# Single-residue changes in a minibinder against a dipteran bis(5'-nucleosyl)-tetraphosphatase

The target is the asymmetrical bis(5'-nucleosyl)-tetraphosphatase from Diptera, an enzyme that cleaves dinucleoside tetraphosphates.

Target sequence: MKKAAGFVLFRRLCGQIEYLLLKASYGDFHWSSPKGHVDPGEDDFTTALRETKEEAGYEEKDLIIHRDTPLTLNYQVKGKPKIVIYWLAELRDPNQEPILSEEHTALKWLTKEAAKECVGFKDNQDMIDKFHEMILAKDKK

The binder is a helical minibinder of 81 residues.

Starting sequence: SRSIAEEERQVAGFDRRIARLDRIIARLERRLAILEAQGLGGSPAAIRLRRRLKAVNRRANKLRRMSDMTSLIIEHRKANQ

The site on the target includes a loop from Tyr26 to Phe29, strand residues such as His30, His37, Tyr75, Val77 and Lys82, and a helix bearing Arg50, Glu51, Glu54 and Glu55. Other loops contribute Lys2, Asp39, Pro40, Lys78, Glu103 and Phe121.

All structures and outcomes here come from computed predictions, not from measurements. Each candidate makes one change to the running best, initially the starting design, and is compared with it.

## 1. Candidate L72W

Binder Leu72, in the second helix, rests against target Tyr75, Val77 and Phe121. With L72W, predicted binding is weaker, and leucine stays. The model cannot place this candidate reliably, perhaps because the indole is too large for the hydrophobic patch that leucine occupies.

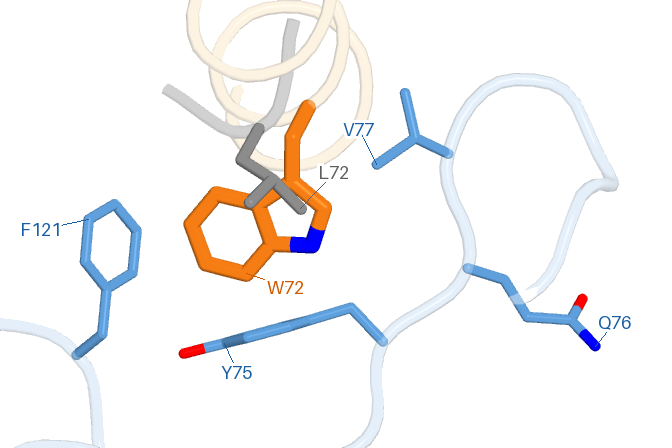
L72W beside target Tyr75, Gln76, Val77 and Phe121, with the old side chain gray, the new one orange and target residues blue. Dashes in these pictures mark polar contacts in a single prediction; the discussion ignores those that don't recur across predictions.

## 2. Candidate E7M

Glu7, in the binder's first helix, lies against target Gly27 and Asp28 and hydrogen-bonds to the Asp28 backbone, bringing two negative charges close together. The modelled interface improves with E7M, which becomes the running best.

Methionine covers the same residues without the hydrogen bond. Relief of charge repulsion probably outweighs that loss, along with the loss of binder Arg58's salt bridge to target Glu54 and binder Ile73's contact with target Phe121.

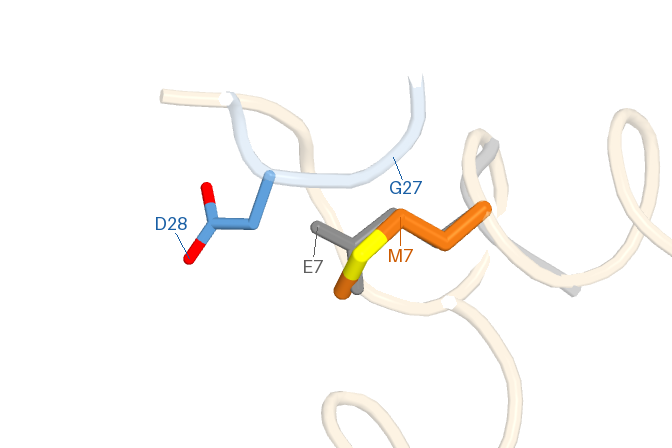
E7M with target Gly27 and Asp28.

## 3. Candidate M69W

Met69, in the binder's second helix, contacts target His30. M69W is predicted to be tolerated but offers no advantage, so it is not kept. Tryptophan reaches target Ser32, Lys35 and Phe121 as well as His30, and polar contacts appear elsewhere. There seems to be room for the ring, though the contacts do not explain why it brings no gain.

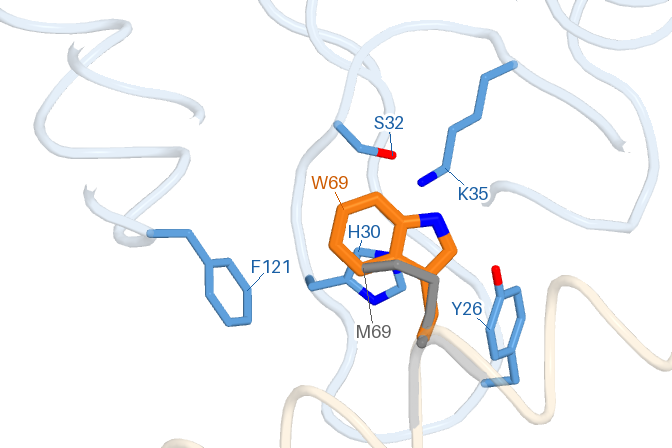
M69W among target Tyr26, His30, Ser32, Lys35 and Phe121.

## 4. Candidate T70I

Binder Thr70 sits in the second helix against target Gly27. After T70I, the modelled interaction gets weaker, and threonine is retained. Isoleucine touches target Tyr26 as well as Gly27, but the backbone hydrogen bond between binder Arg2 and target Asp28 disappears. The larger side chain may disturb the fit against this loop, despite added packing elsewhere.

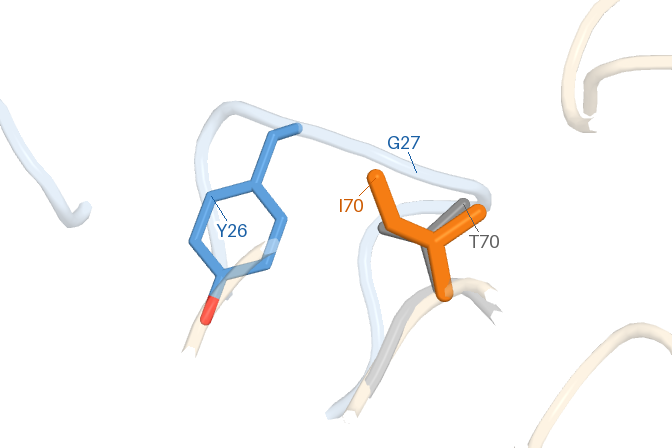
T70I next to target Tyr26 and Gly27.

## 5. Candidate N57F

Asn57, earlier in the same binder helix, leans on target Pro40. N57F leaves predicted binding about the same and is not carried forward. The ring meets target Asp39 and Pro40, and binder Arg58 gains a salt bridge to target Glu42. This partly charged loop may offer little reward for extra hydrophobic surface.

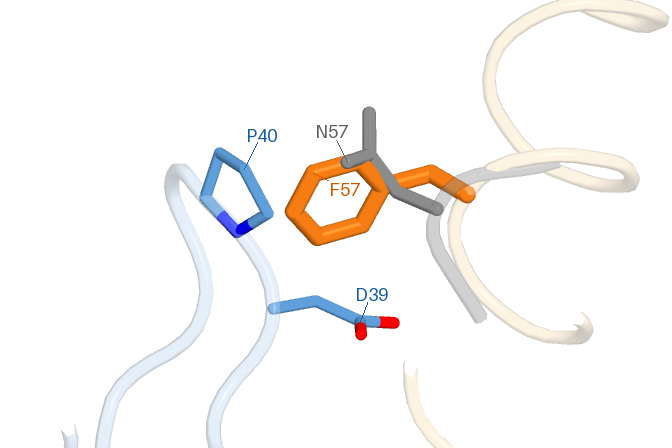
N57F with target Asp39 and Pro40.

## 6. Candidate K62T

From the second helix, binder Lys62 forms salt bridges with target Glu51, Glu54 and Glu103. The K62T candidate is less likely to bind, by the model, and is set aside. Threonine touches Glu103 but makes none of the salt bridges, suggesting that this acidic cluster favors a long, positive side chain at position 62.

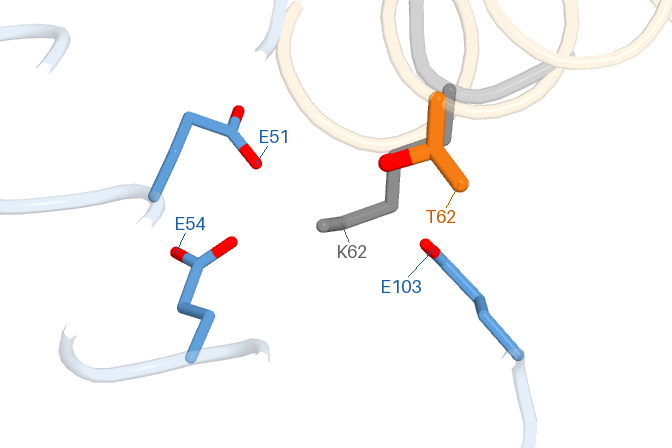
K62T with target Glu51, Glu54 and Glu103.

## 7. Candidate S1R

Ser1, in the binder's N-terminal loop, only grazes target Asp28 and Phe29. The modelled interface is essentially unchanged by S1R, and the running best stands. Arginine brushes Asp28 without forming a salt bridge, possibly because the chain end is too loosely held to position the charge.

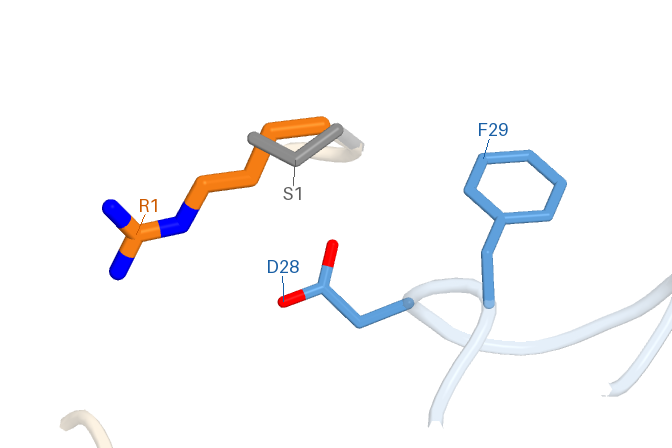
S1R near target Asp28 and Phe29.

## 8. Candidate S71T

Binder Ser71, in the second helix, makes marginal contact with target Val77 and Lys78. S71T is predicted to be tolerated, without benefit, so serine remains. Threonine fits more closely against both residues, and binder Leu72 gains contact with target Phe121. One added methyl group probably buries too little surface to matter.

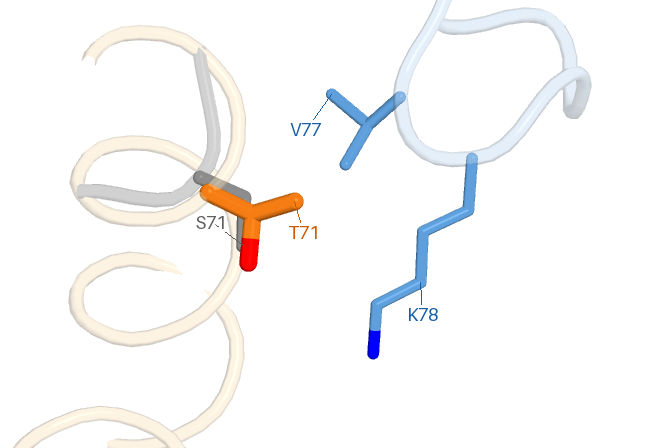
S71T beside target Val77 and Lys78.

## 9. Candidate R64K

Arg64, in the binder's second helix, holds its positive charge near that of target Lys2. With R64K the modelled interface deteriorates, and arginine is kept. Lysine remains close to the same like charge, while binder Arg65 gains contact with target His37 and binder Glu75 hydrogen-bonds to the target's Lys78 backbone. These contacts do not account for the decline.

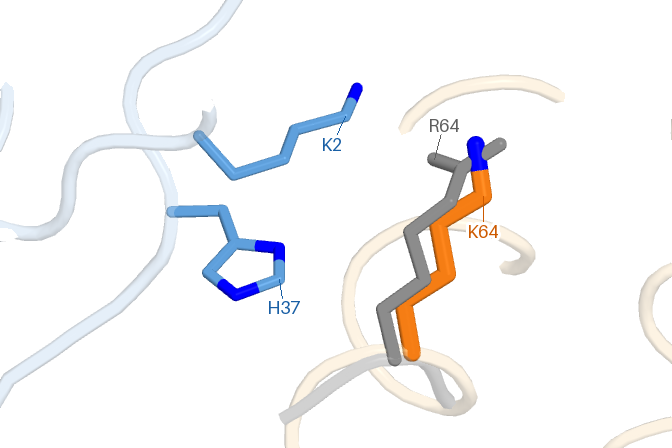
R64K with target Lys2 and His37.

## 10. Candidate S1Q

S1Q returns to the binder's terminal serine, at the fringe of target Asp28 and Phe29. Predicted binding holds steady, and the change is not adopted. Glutamine skims the same residues. Like the arginine result, this suggests that the first side chain contributes little.

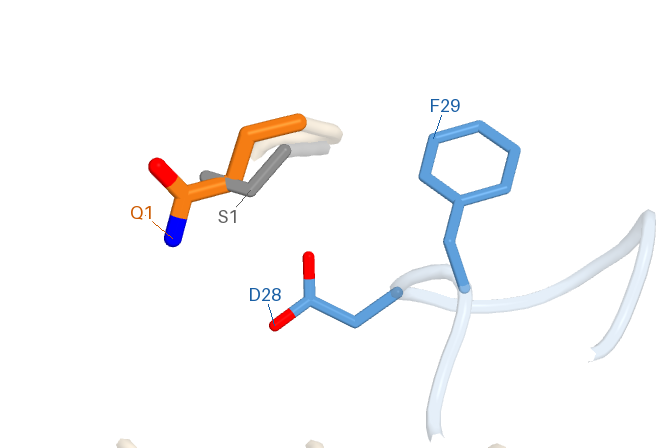
S1Q near target Asp28 and Phe29.

## 11. Candidate R58H

Binder Arg58, in the second helix, forms a salt bridge with target Asp39 but also presses against the positively charged target Arg50. R58H is predicted to be advantageous and joins E7M in the running best.

Histidine lies against Asp39 and hydrogen-bonds to target Asp39, Arg50 and Glu54. Elsewhere, binder Lys62 packs against target Glu103, and binder Asp68 gains a hydrogen bond to target His37. A mostly neutral ring that both donates and accepts hydrogen bonds probably suits this patch of mixed charge better than arginine does.

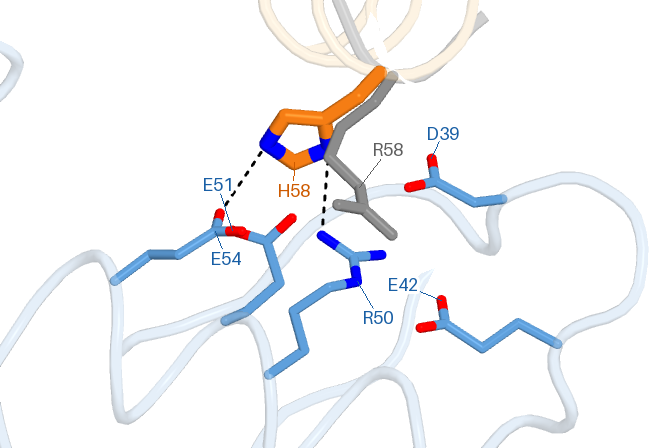
R58H among target Asp39, Glu42, Arg50, Glu51 and Glu54.

## 12. Candidate D68N

Asp68, in the binder's second helix, hydrogen-bonds to target His37, touches target Val77 and forms a salt bridge with target Lys82. Predicted binding is far weaker with D68N, so aspartate stays. No reliable bound arrangement emerges. Because asparagine is similar in size but neutral, the lost charge pairing with Lys82 is a likely cause.

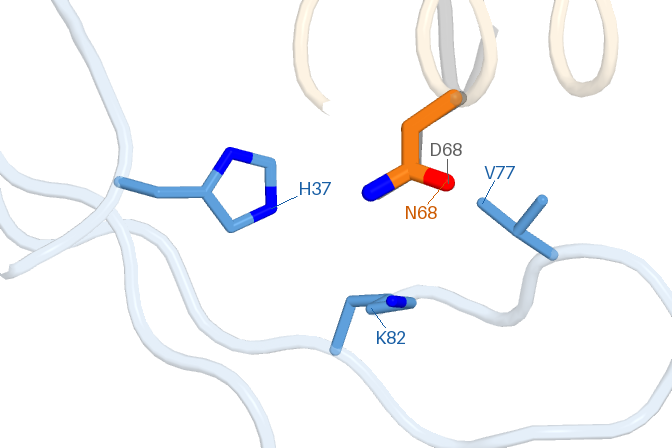
D68N laid onto the earlier design's pose, with target His37, Val77 and Lys82.

## 13. Candidate R65T

Binder Arg65 extends from the second helix to form salt bridges with target Glu55 and Glu103 and a hydrogen bond to the target's Lys35 backbone. With R65T, the modelled interaction gets much stronger, and this candidate becomes the running best.

Threonine exchanges those interactions for a hydrogen bond to target His37, and binder Met66 loses contact with target Glu103. The contacts alone do not explain so large a gain. Arginine may be crowded here, or cost more to strip of water than its salt bridges repay.

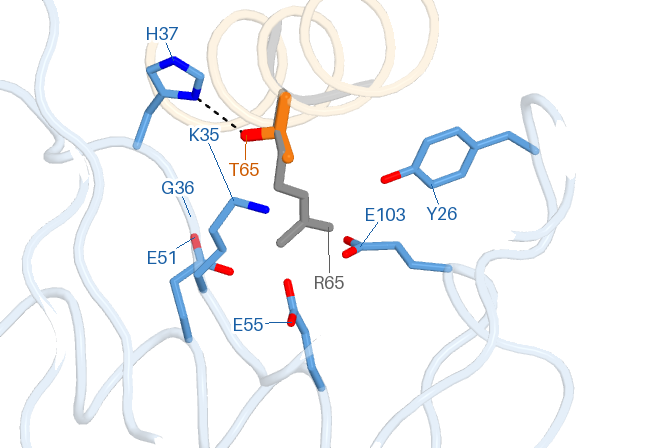
R65T with target Tyr26, Lys35, Gly36, His37, Glu51, Glu55 and Glu103.

## 14. Candidate D68V

In the running best, binder Asp68 still engages target His37, Val77 and Lys82. D68V is predicted to be severely damaging and is rejected. The model finds no dependable placement for the binder. Valine's side chain can form neither the hydrogen bond nor the salt bridge, and since polar asparagine also fares badly, the negative charge appears to be what matters.

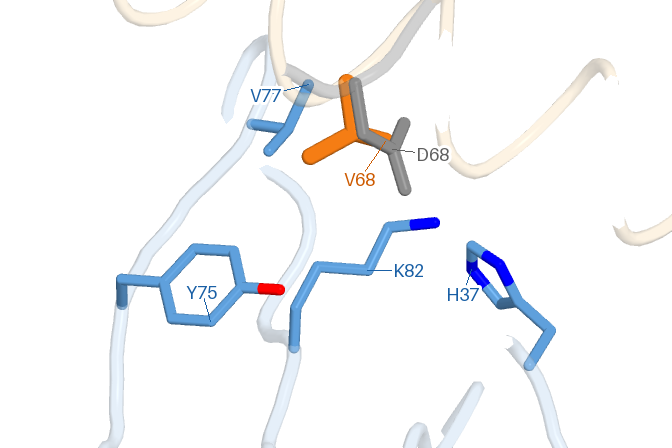
D68V laid onto the earlier design's pose, with target His37, Tyr75, Val77 and Lys82.

## 15. Candidate M66K

Met66, in the binder's second helix, rests on target Tyr26. By the model, the M66K candidate is about as likely to bind as the running best, which keeps methionine. Lysine preserves the Tyr26 contact and adds a salt bridge to target Glu102. The cost of desolvating the two charges may cancel their attraction.

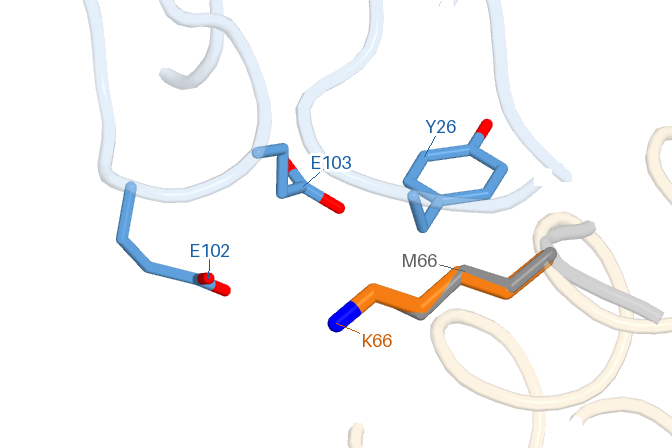
M66K beside target Tyr26, Glu102 and Glu103.

## 16. Candidate S71Y

S71Y places an aromatic ring where binder Ser71 scarcely reaches target Val77 and Lys78. The modelled interaction stays much the same, and serine is retained. Tyrosine lies against both residues and hydrogen-bonds to the Lys78 backbone. As with threonine, closer contact brings no predicted gain, suggesting a peripheral position.

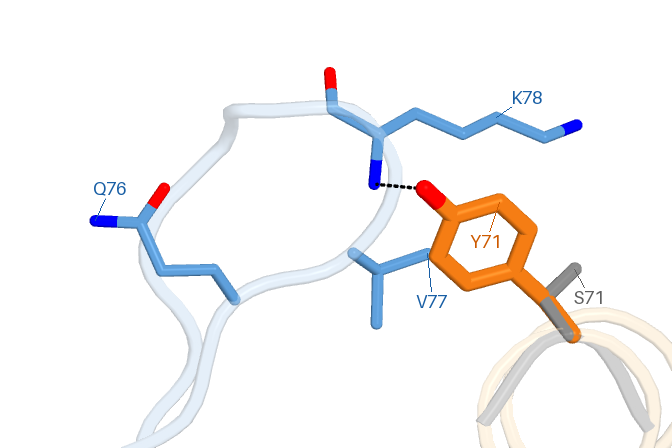
S71Y with target Gln76, Val77 and Lys78.

## The resulting design

The overall best design carries E7M/R58H/R65T. Its predicted binding is far stronger than that of the starting design, and its interface is modelled with confidence.

Final sequence: SRSIAEMERQVAGFDRRIARLDRIIARLERRLAILEAQGLGGSPAAIRLRRRLKAVNHRANKLRTMSDMTSLIIEHRKANQ

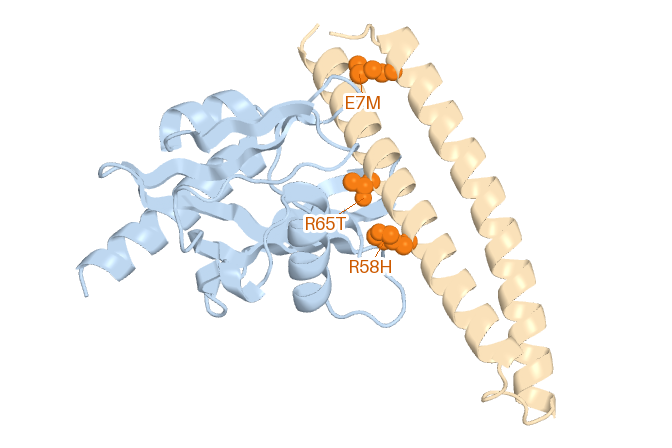
The whole final complex, with the target pale blue, the binder pale orange and the E7M/R58H/R65T side chains as orange spheres.

## What the predictions favor against this target

The binder's second helix carries most of the interface. The predictions most strongly favor keeping its negatively charged Asp68 facing target Lys82 and His37. They also favor the binder's positive Lys62 among target Glu51, Glu54, Glu55 and Glu103, and its medium-sized, hydrophobic Leu72 against target Tyr75 and Val77.

Elsewhere, the model prefers uncharged binder residues: methionine at 7 beside target Asp28, histidine at 58 between target Asp39 and Arg50, and above all threonine at 65 next to target His37. It also prefers threonine to isoleucine at 70 and, for unclear reasons, arginine to lysine at 64.

The predictions argue against removing the charge at binder positions 62 or 68, adding bulk at 70 or 72, and placing like charges beside target Asp28 or Arg50. The changes tried at binder positions 1, 57, 66, 69 and 71 make little difference, although most add contacts, so more contact alone is a poor guide to stronger predicted binding.